# Side-chain preferences at an antibody interface with a DUF1858 protein

A helical glutamate stands out among the hydrophobic side chains of this site on the DUF1858 domain-containing protein from Thermotogae, taking hydrogen bonds from both chains of the starting antibody Fv. All structures and outcomes described here are computed from models of the binding interface, not measured.

Target sequence: MIEKITGQMALKQIIEMHSDLGEALSKMGFDTCCSKMSTLEDACKDKGKNLQLVLEKLNQIVDQLNLIESIEEKFKEKI

Starting Fv: VH: QVQLVQSGAEVKKPGSSVKVSCKASGGSFSNYALHWVRQAPGQGLEWIGRILPADGDTNYNQKFKGRATITADKSTSTAYMELSSLRSEDTAVYYCARTLFPGGIAIKYWGQGTLVTVSS VL: QIQLTQSPSSLSASVGDRVTITCSASSSVEYIYWYQQKPGKAPKAWIYYTYILASGVPSRFSGSGSGTDYTLTISSLQPEDFATYYCQQLEYSPLTFGGGTKVEIK

A model of the two together, with the target as the first chain:
């Protein structure tokens, strides 16, 4: 299960949680190439982005990934 | 970012063999199932088989009985699909594809495809 | 082997139209997966487990169904949605795909 993302997490940390989160950050315009240790909150300030809206998008991805993973765990137990 | 990069296009004669490679980067390799799927020109998708690189466990579509061999090299994060006794109907784009989660079922990541043309 | 029959095999539609694509399985499955493919490109995962949109898929897409009858719906077709859509089952070996539904601009 992937944790809920917070503004205090480093971009590097979020990217390492799942590749889909790294992809989403890149599409939102964050620098994911060199993976800075800056927090999501600080990166949002630097880019002029609303932190709450970014968190909503990222945590929607987290929720979808966790749902898929829970279905797959149930499915493996039946096999 | 997960990326699957396949070897280049091949032109083969009937009766020969082809071996297509699929190099994975941007994540771990061993615990993700890796599938091979082909698509003949203007046609749909057809599953060939899959491998779990960690233990080499394979499962094949019976249609390719004895002709397809799927292998993986963990040290290079590369999977291979070899198809022998080629026929003209084996002309297709061959894709590798990887699951979303380790030990998972749902397929997320696809290679760019490798065109294999079988003609005399 | 489970045969997946997609209907229609092709359709022409205008931007803004509601589009529905069906996938019928020869025997019951628990889940269907959907892929979008554009010419010259690899398939893209589009819908997992019948109804869960893949990351980045617009909310105008939805999936539904159970048993043998499944659908993919586009509520308001956009220019970027013109592609071929494939359904797939992953529950029974061999893994099988539907024949595809090509969505074309009218």
């Amino acid at each position: 299960m992937i944790e809920k993302i917070t503004g205090q997490m480093a971009l590097k940390q979020i990217i390492e949680m799942h590749s889909d989160l790294g992809e989403a950050l890149s599409k939102m315009g964050f620098d994911t190439c060199c993976s800075k240790m800056s927090t999501l909150e600080d990166a949002c300030k630097d880019k002029g982005k609303n932190l709450q809206l970014v968190l909503e998008k990222l945590n929607q991805i987290v929720d979808q990934l966790n749902l898929i993973e829970s279905i797959e765990e149930k499915f493996k137990e039946k096999i | 970012q997960v990326q699957l990069v396949q070897s280049g296009a091949e032109v083969k004669k009937p009766g020969s063999s082809v071996k297509v490679s699929c190099k994975a980067s941007g994540g771990s390799f061993s615990n993700y199932a890796l599938h091979w799927v082909r698509q003949a020109p203007g046609q749909g998708l057809e599953w060939i088989g899959r491998i779990l690189p960690a233990d080499g466990d394979t499962n094949y579509n019976q249609k390719f009985k004895g002709r397809a061999t799927i292998t993986a090299d963990k040290s290079t994060s590369t999977a291979y699909m070899e198809l022998s006794s080629l026929r003209s109907e084996d002309t297709a784009v061959y894709y590798c594809a990887r699951t979303l989660f380790p030990g998972g079922i749902a397929i997320k990541y696809w290679g760019q495809g490798t065109l294999v043309t079988v003609s005399s | 082997q489970i045969q997946l029959t997609q209907s229609p095999s092709s359709l022409s539609a205008s931007v803004g139209d509601r589009v529905t694509i069906t996938c019928s399985a020869s025997s019951s499955v628990e889940y269907i997966y959907w892929y979008q493919q554009k010419p010259g490109k690899a398939p893209k995962a589009w819908i997992y487990y019948t109804y869960i949109l893949a990351s980045g898929v617009p909310s105008r897409f939805s999936g539904s169904g159970s048993g043998t009858d499944y659908t993919l719906t586009i509520s308001s077709l956009q220019p970027e949605d013109f592609a071929t859509y494939y359904c797939q089952q992953l529950e029974y070996s061999p893994l099988t795909f539907g024949g595809g539904t090509k969505v074309e601009i009218k």

Numbering is sequential along each chain. Binder residues are marked heavy or light, and unmarked residues belong to the target.

The glutamate, E72, hydrogen-bonds to light Y49 and to the backbone of heavy I105 and A106. One helical turn away, I68 lies against heavy L100 and F101 and light Y48, Y49 and I52. Salt bridges flank this center, joining heavy K108 to target D20 and light E30 to target K78. Each variant is built from and compared with the parent sequence, meaning the best design up to that point.

## Light-chain loops at the rim

Light E30D is predicted to bind on par with the parent sequence and is not retained. In CDR-L1, the shorter aspartate keeps the negative charge but loses the salt bridge to K78 and only grazes F75. That ion pair appears to contribute little.

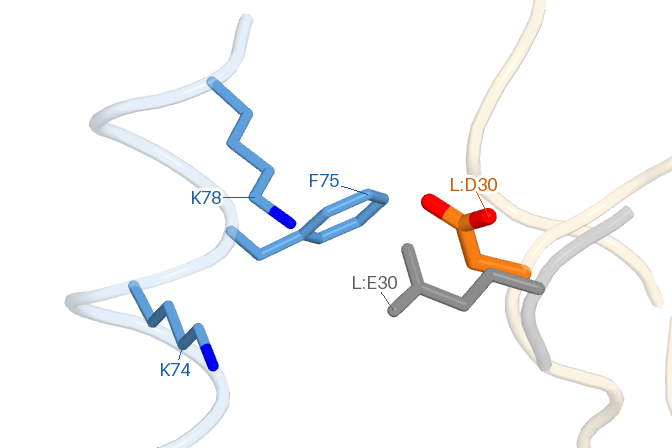
Light E30D near target K74, F75 and K78, with the old side chain gray, the new one orange and target residues blue. In every panel, a dashed line is a polar contact in that particular model; only those that persist from model to model count as bonds in the text.

One would expect the light S93N variant to bind more tightly, and it becomes the parent sequence. Neither serine nor asparagine at this CDR-L3 position holds a steady target contact. Elsewhere, heavy L100 gains a backbone hydrogen bond to H18, and heavy I105 settles against K76. The benefit is presumably indirect, perhaps arising from how the loops sit together.

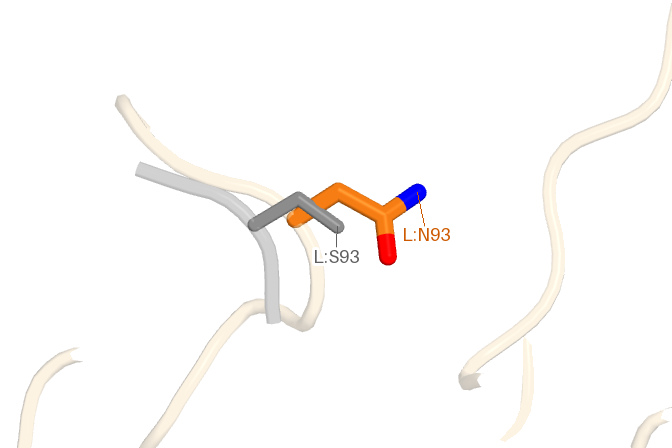
Light S93N, with no target residue close enough to be drawn.

## CDR-H3 and its neighbors along the helix

Heavy I105P is predicted to be unfavorable for binding and is set aside. Isoleucine rests on F75 and K76 while its backbone hydrogen-bonds to E72. Proline merely packs against E72, probably because it has no amide hydrogen to donate. The backbone bonds from heavy L100 to H18 and heavy G103 to K76 also disappear, as does the salt bridge to D20.

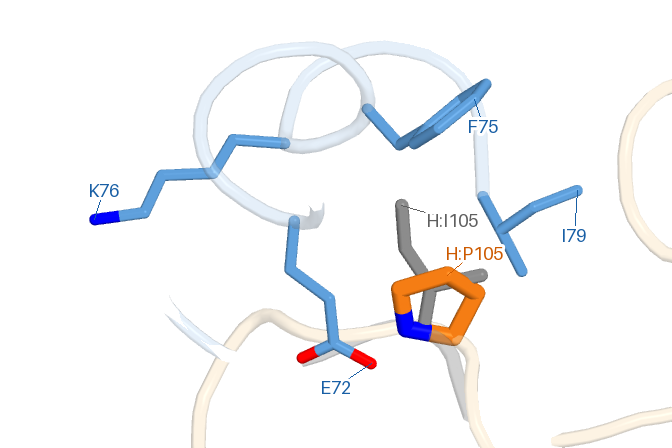
Heavy I105P beside target E72, F75, K76 and I79.

With heavy G104R/Y109S and light E30L, the binder likely ranks far below the parent sequence, which stands. In the parent, heavy G104 brushes E72, heavy Y109 hydrogen-bonds to D20, and light E30 pairs with K78. The variant cannot be placed reliably on the target. Crowding at the glycine and loss of polar contacts are plausible causes, but no single substitution can be blamed.

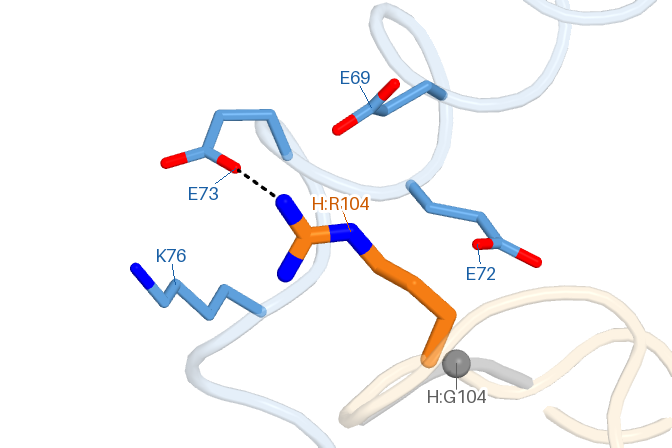
Heavy G104R beside target E69, E72, E73 and K76.

If we introduce heavy L100K, we expect much looser binding, so leucine stays. The leucine nestles among H18, L65 and I68, whereas the lysine variant yields no dependable model of the complex. Burying a charge against this largely nonpolar patch is probably costly.

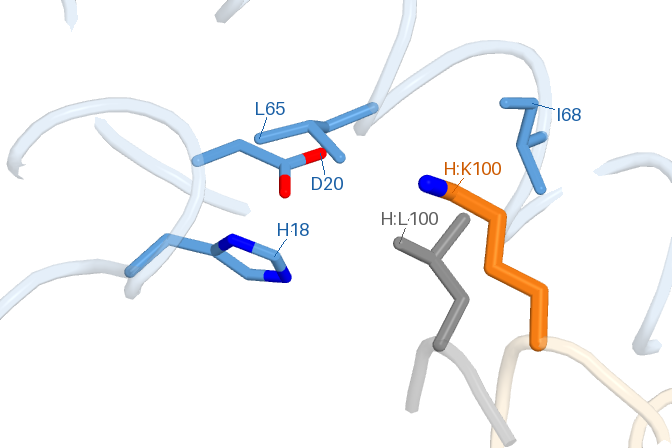
Heavy L100K with target H18, D20, L65 and I68.

The variant combining heavy G104K and light E91I is predicted to bind more loosely than the parent sequence and is dropped. Where glycine hardly reaches E72, lysine lies against it and forms a salt bridge with E73. Light position 91 contacts F75 either way. However, heavy G103 and I105 both lose hold of K76. The new ion pair apparently fails to offset the costs, although the two substitutions are not tested separately.

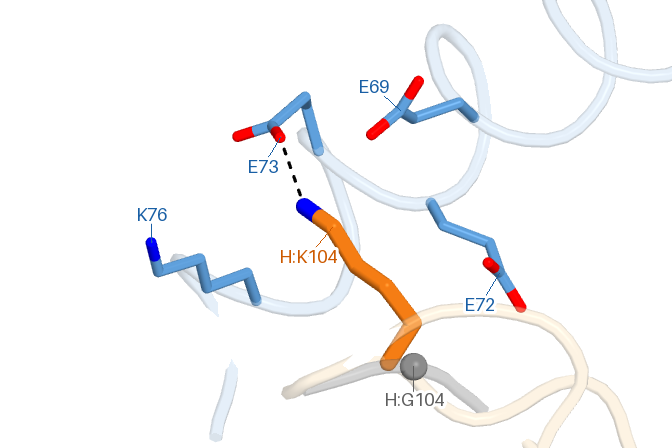
Heavy G104K near target E69, E72, E73 and K76.

One would expect the light Y31W variant to bind about as tightly as the parent sequence, which is kept. Both aromatic side chains cover I71 and F75, and the larger indole finds no new partner. Tyrosine seems sufficient for this surface.

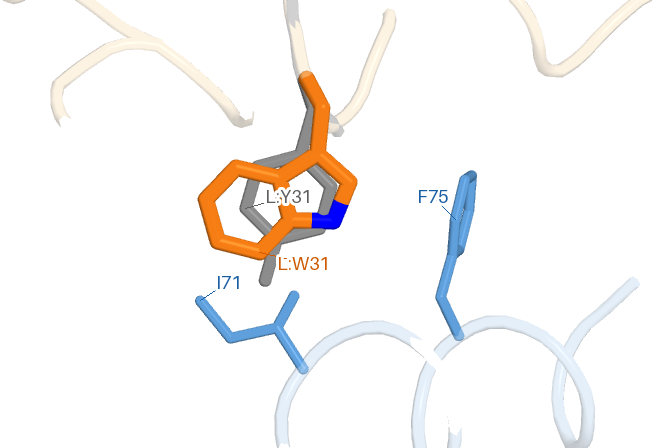
Light Y31W against target I71 and F75.

Heavy L100R with light E30Q/L53H is predicted to be strongly unfavorable and is discarded. In the parent, heavy L100 occupies the patch at H18, L65 and I68, light E30 pairs with K78, and light L53 skims Q64. The variant's placement is too uncertain to assign contacts. The result echoes heavy L100K and suggests intolerance of positive charge there, though the light substitutions may contribute.

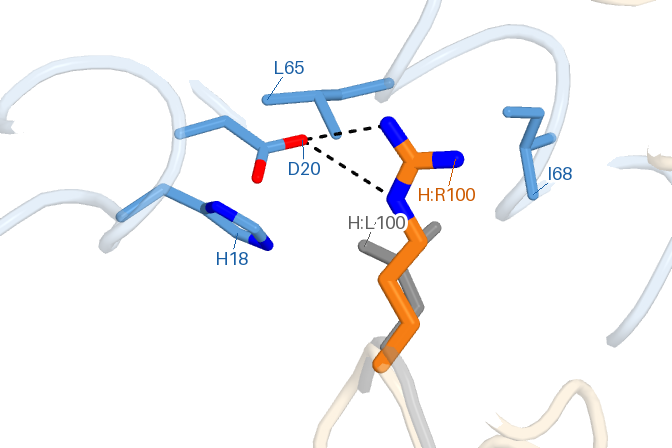
Heavy L100R with target H18, D20, L65 and I68.

With heavy F101L, the binder likely ranks above the parent sequence, and the substitution is carried forward. Phenylalanine touches H18, L65, I68 and E69. Leucine keeps only I68 and E69, while heavy I105 gains packing against E72. A smaller hydrophobic side chain may let the loop seat more comfortably on the helix.

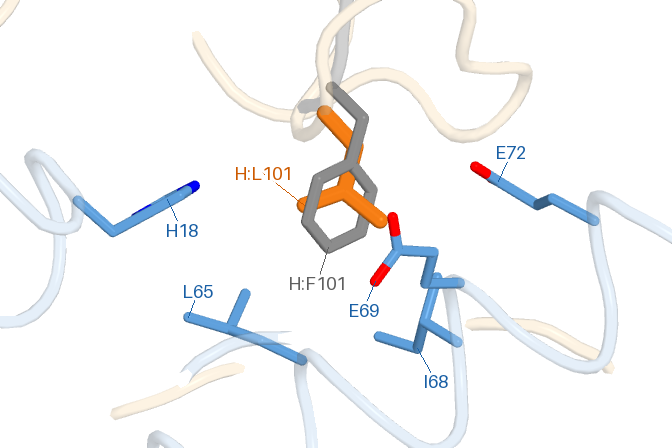
Heavy F101L among target H18, L65, I68, E69 and E72.

If we introduce heavy L101Y, the prediction is much looser binding, and the parent sequence stands. Leucine's fit against I68 and E69 gives way to a complex with no trustworthy arrangement. Because phenylalanine is accommodated here, ring size alone is an incomplete explanation. Tyrosine's hydroxyl may lack room or a hydrogen-bonding partner.

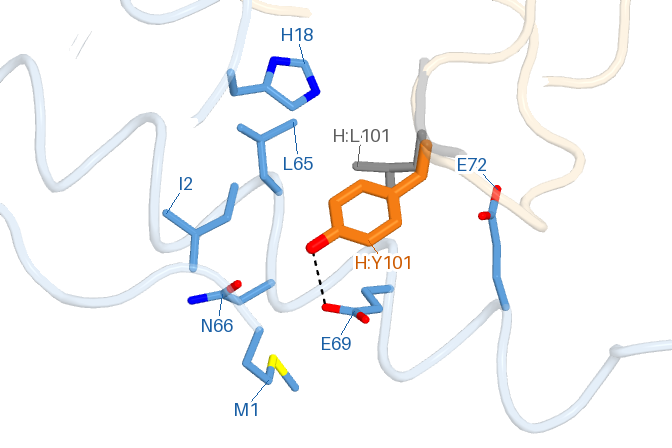
Heavy L101Y near target H18, L65, N66, E69 and E72.

## The flanks and the central patch

Heavy L52I with light S55Y/L95G is predicted to bind more tightly than the parent sequence, and all three substitutions are adopted. Heavy position 52 has no stable contact before or after. Light S55 only skirts the target, whereas the tyrosine spreads across E23, A24, K27 and I61. Light G95 comes just within reach of I79, and heavy W47 and R50 now pack against that terminal residue, the arginine also hydrogen-bonding to its backbone. Contacts with K76 and the salt bridge to K78 are lost. Both the added aromatic surface and the room left by glycine could help, but their effects are not isolated.

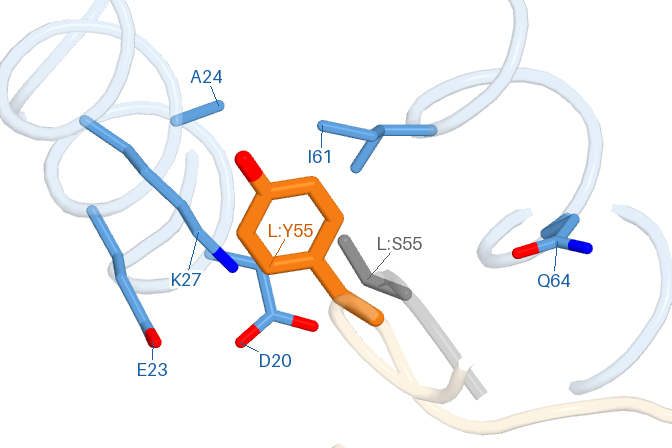
Light S55Y with target D20, E23, A24, K27, I61 and Q64.

One would expect heavy L101Y, applied to this new parent sequence, to bind far more weakly, and it is again rejected. Leucine still lies on I68 and E69, and the tyrosine variant again lacks a well-defined position on the target. The repetition suggests a local mismatch that changes on the flanks do not relieve.

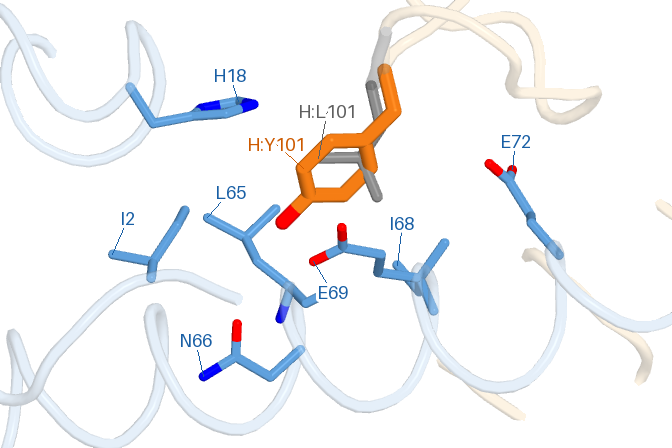
Heavy L101Y among target H18, L65, I68, E69 and E72.

Heavy Y109H with light I52L is predicted to be favorable, and both enter the parent sequence. By this stage heavy Y109 only brushes H18, S19 and D20. The compact histidine hydrogen-bonds to S19, although heavy V2 loses its backbone bond to that serine. At light position 52, leucine covers L67 and I68 as isoleucine does. The gain could reflect a better-placed polar contact, a better hydrophobic fit, or both.

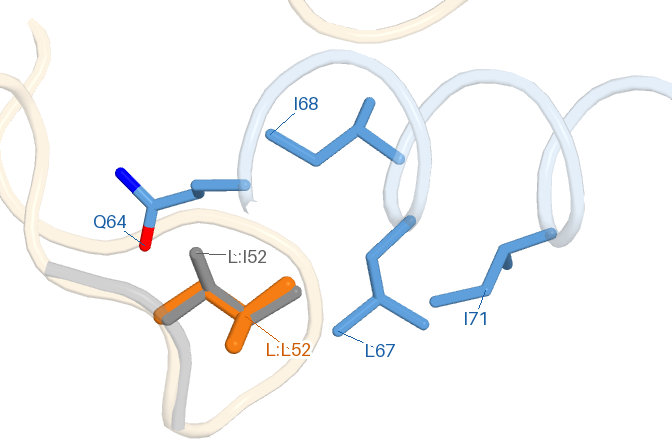
Light I52L beside target Q64, L67, I68 and I71.

## Around the target's C terminus

With heavy N59R and light Y92W/G95Y, the binder likely ranks alongside the parent sequence, which is retained. The original residues all graze I79, and none of the larger replacements engages the target steadily. Heavy R50 loses its hydrogen bond to I79, light L90 leaves that residue, and heavy I105 loses packing against E72. In exchange, heavy G103 and I105 regain target K76, and light Y49 reaches F75. The two sets of contacts appear roughly equivalent.

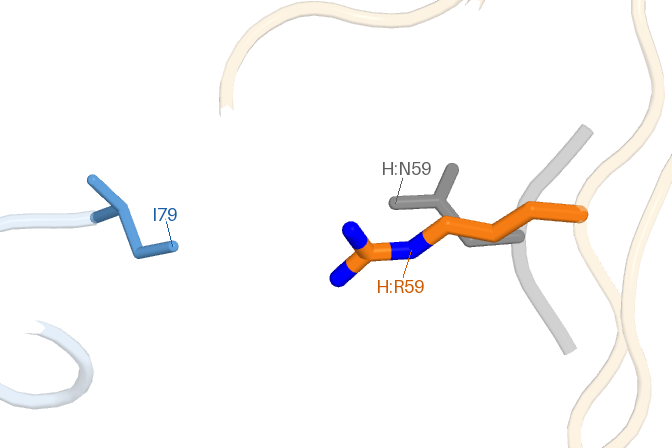
Heavy N59R near target I79.

If we introduce light Y92L, we expect binding to hold steady, and the parent sequence is unchanged. Tyrosine makes glancing contact with K78 and I79, and leucine with I79 alone. This position probably lies too far out to matter much.

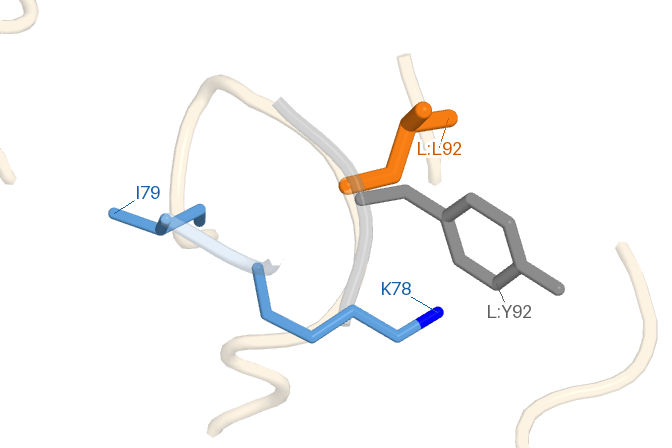
Light Y92L near target K78 and I79.

## The interface as a whole

The best design carries heavy L52I/F101L/Y109H and light I52L/S55Y/S93N/L95G. It is predicted to bind far better than the starting Fv, and its interface is modelled with confidence.

Final Fv: VH: QVQLVQSGAEVKKPGSSVKVSCKASGGSFSNYALHWVRQAPGQGLEWIGRIIPADGDTNYNQKFKGRATITADKSTSTAYMELSSLRSEDTAVYYCARTLLPGGIAIKHWGQGTLVTVSS VL: QIQLTQSPSSLSASVGDRVTITCSASSSVEYIYWYQQKPGKAPKAWIYYTYLLAYGVPSRFSGSGSGTDYTLTISSLQPEDFATYYCQQLEYNPGTFGGGTKVEIK

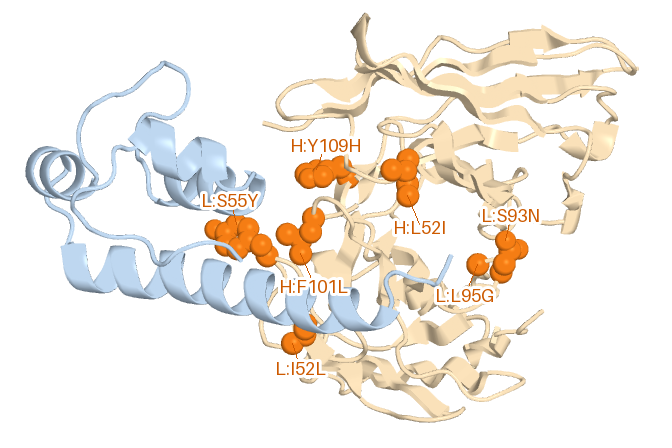
The final complex, with the target pale blue, the binder pale orange and side chains that differ from the start as orange spheres.

The predictions favor a binder that covers the hydrophobic stripe of L65, L67, I68, I71 and F75 while satisfying E72. Leucines at heavy 100, heavy 101 and light 52 suit the stripe, supported by aromatic rings at light 31, 48 and 49. Target E72 is held by light Y49 and the backbone of heavy 105 and 106.

On the flanks, the favored design pairs heavy K108 with D20, heavy H109 with S19 and heavy R50 with I79, and lays light Y55 over the surface around A24 and I61. Apart from the lysine's salt bridge, these contacts arrive through combined substitutions, so their individual value is uncertain. Asparagine at light 93 is favored without direct contact, while the salt bridge to K78 and larger rings at light 31 or 92 seem to offer little.

The predictions argue against positive charge at heavy 100, tyrosine at heavy 101 and proline at heavy 105. More tentatively, they favor keeping glycine at heavy 104 over a long basic side chain.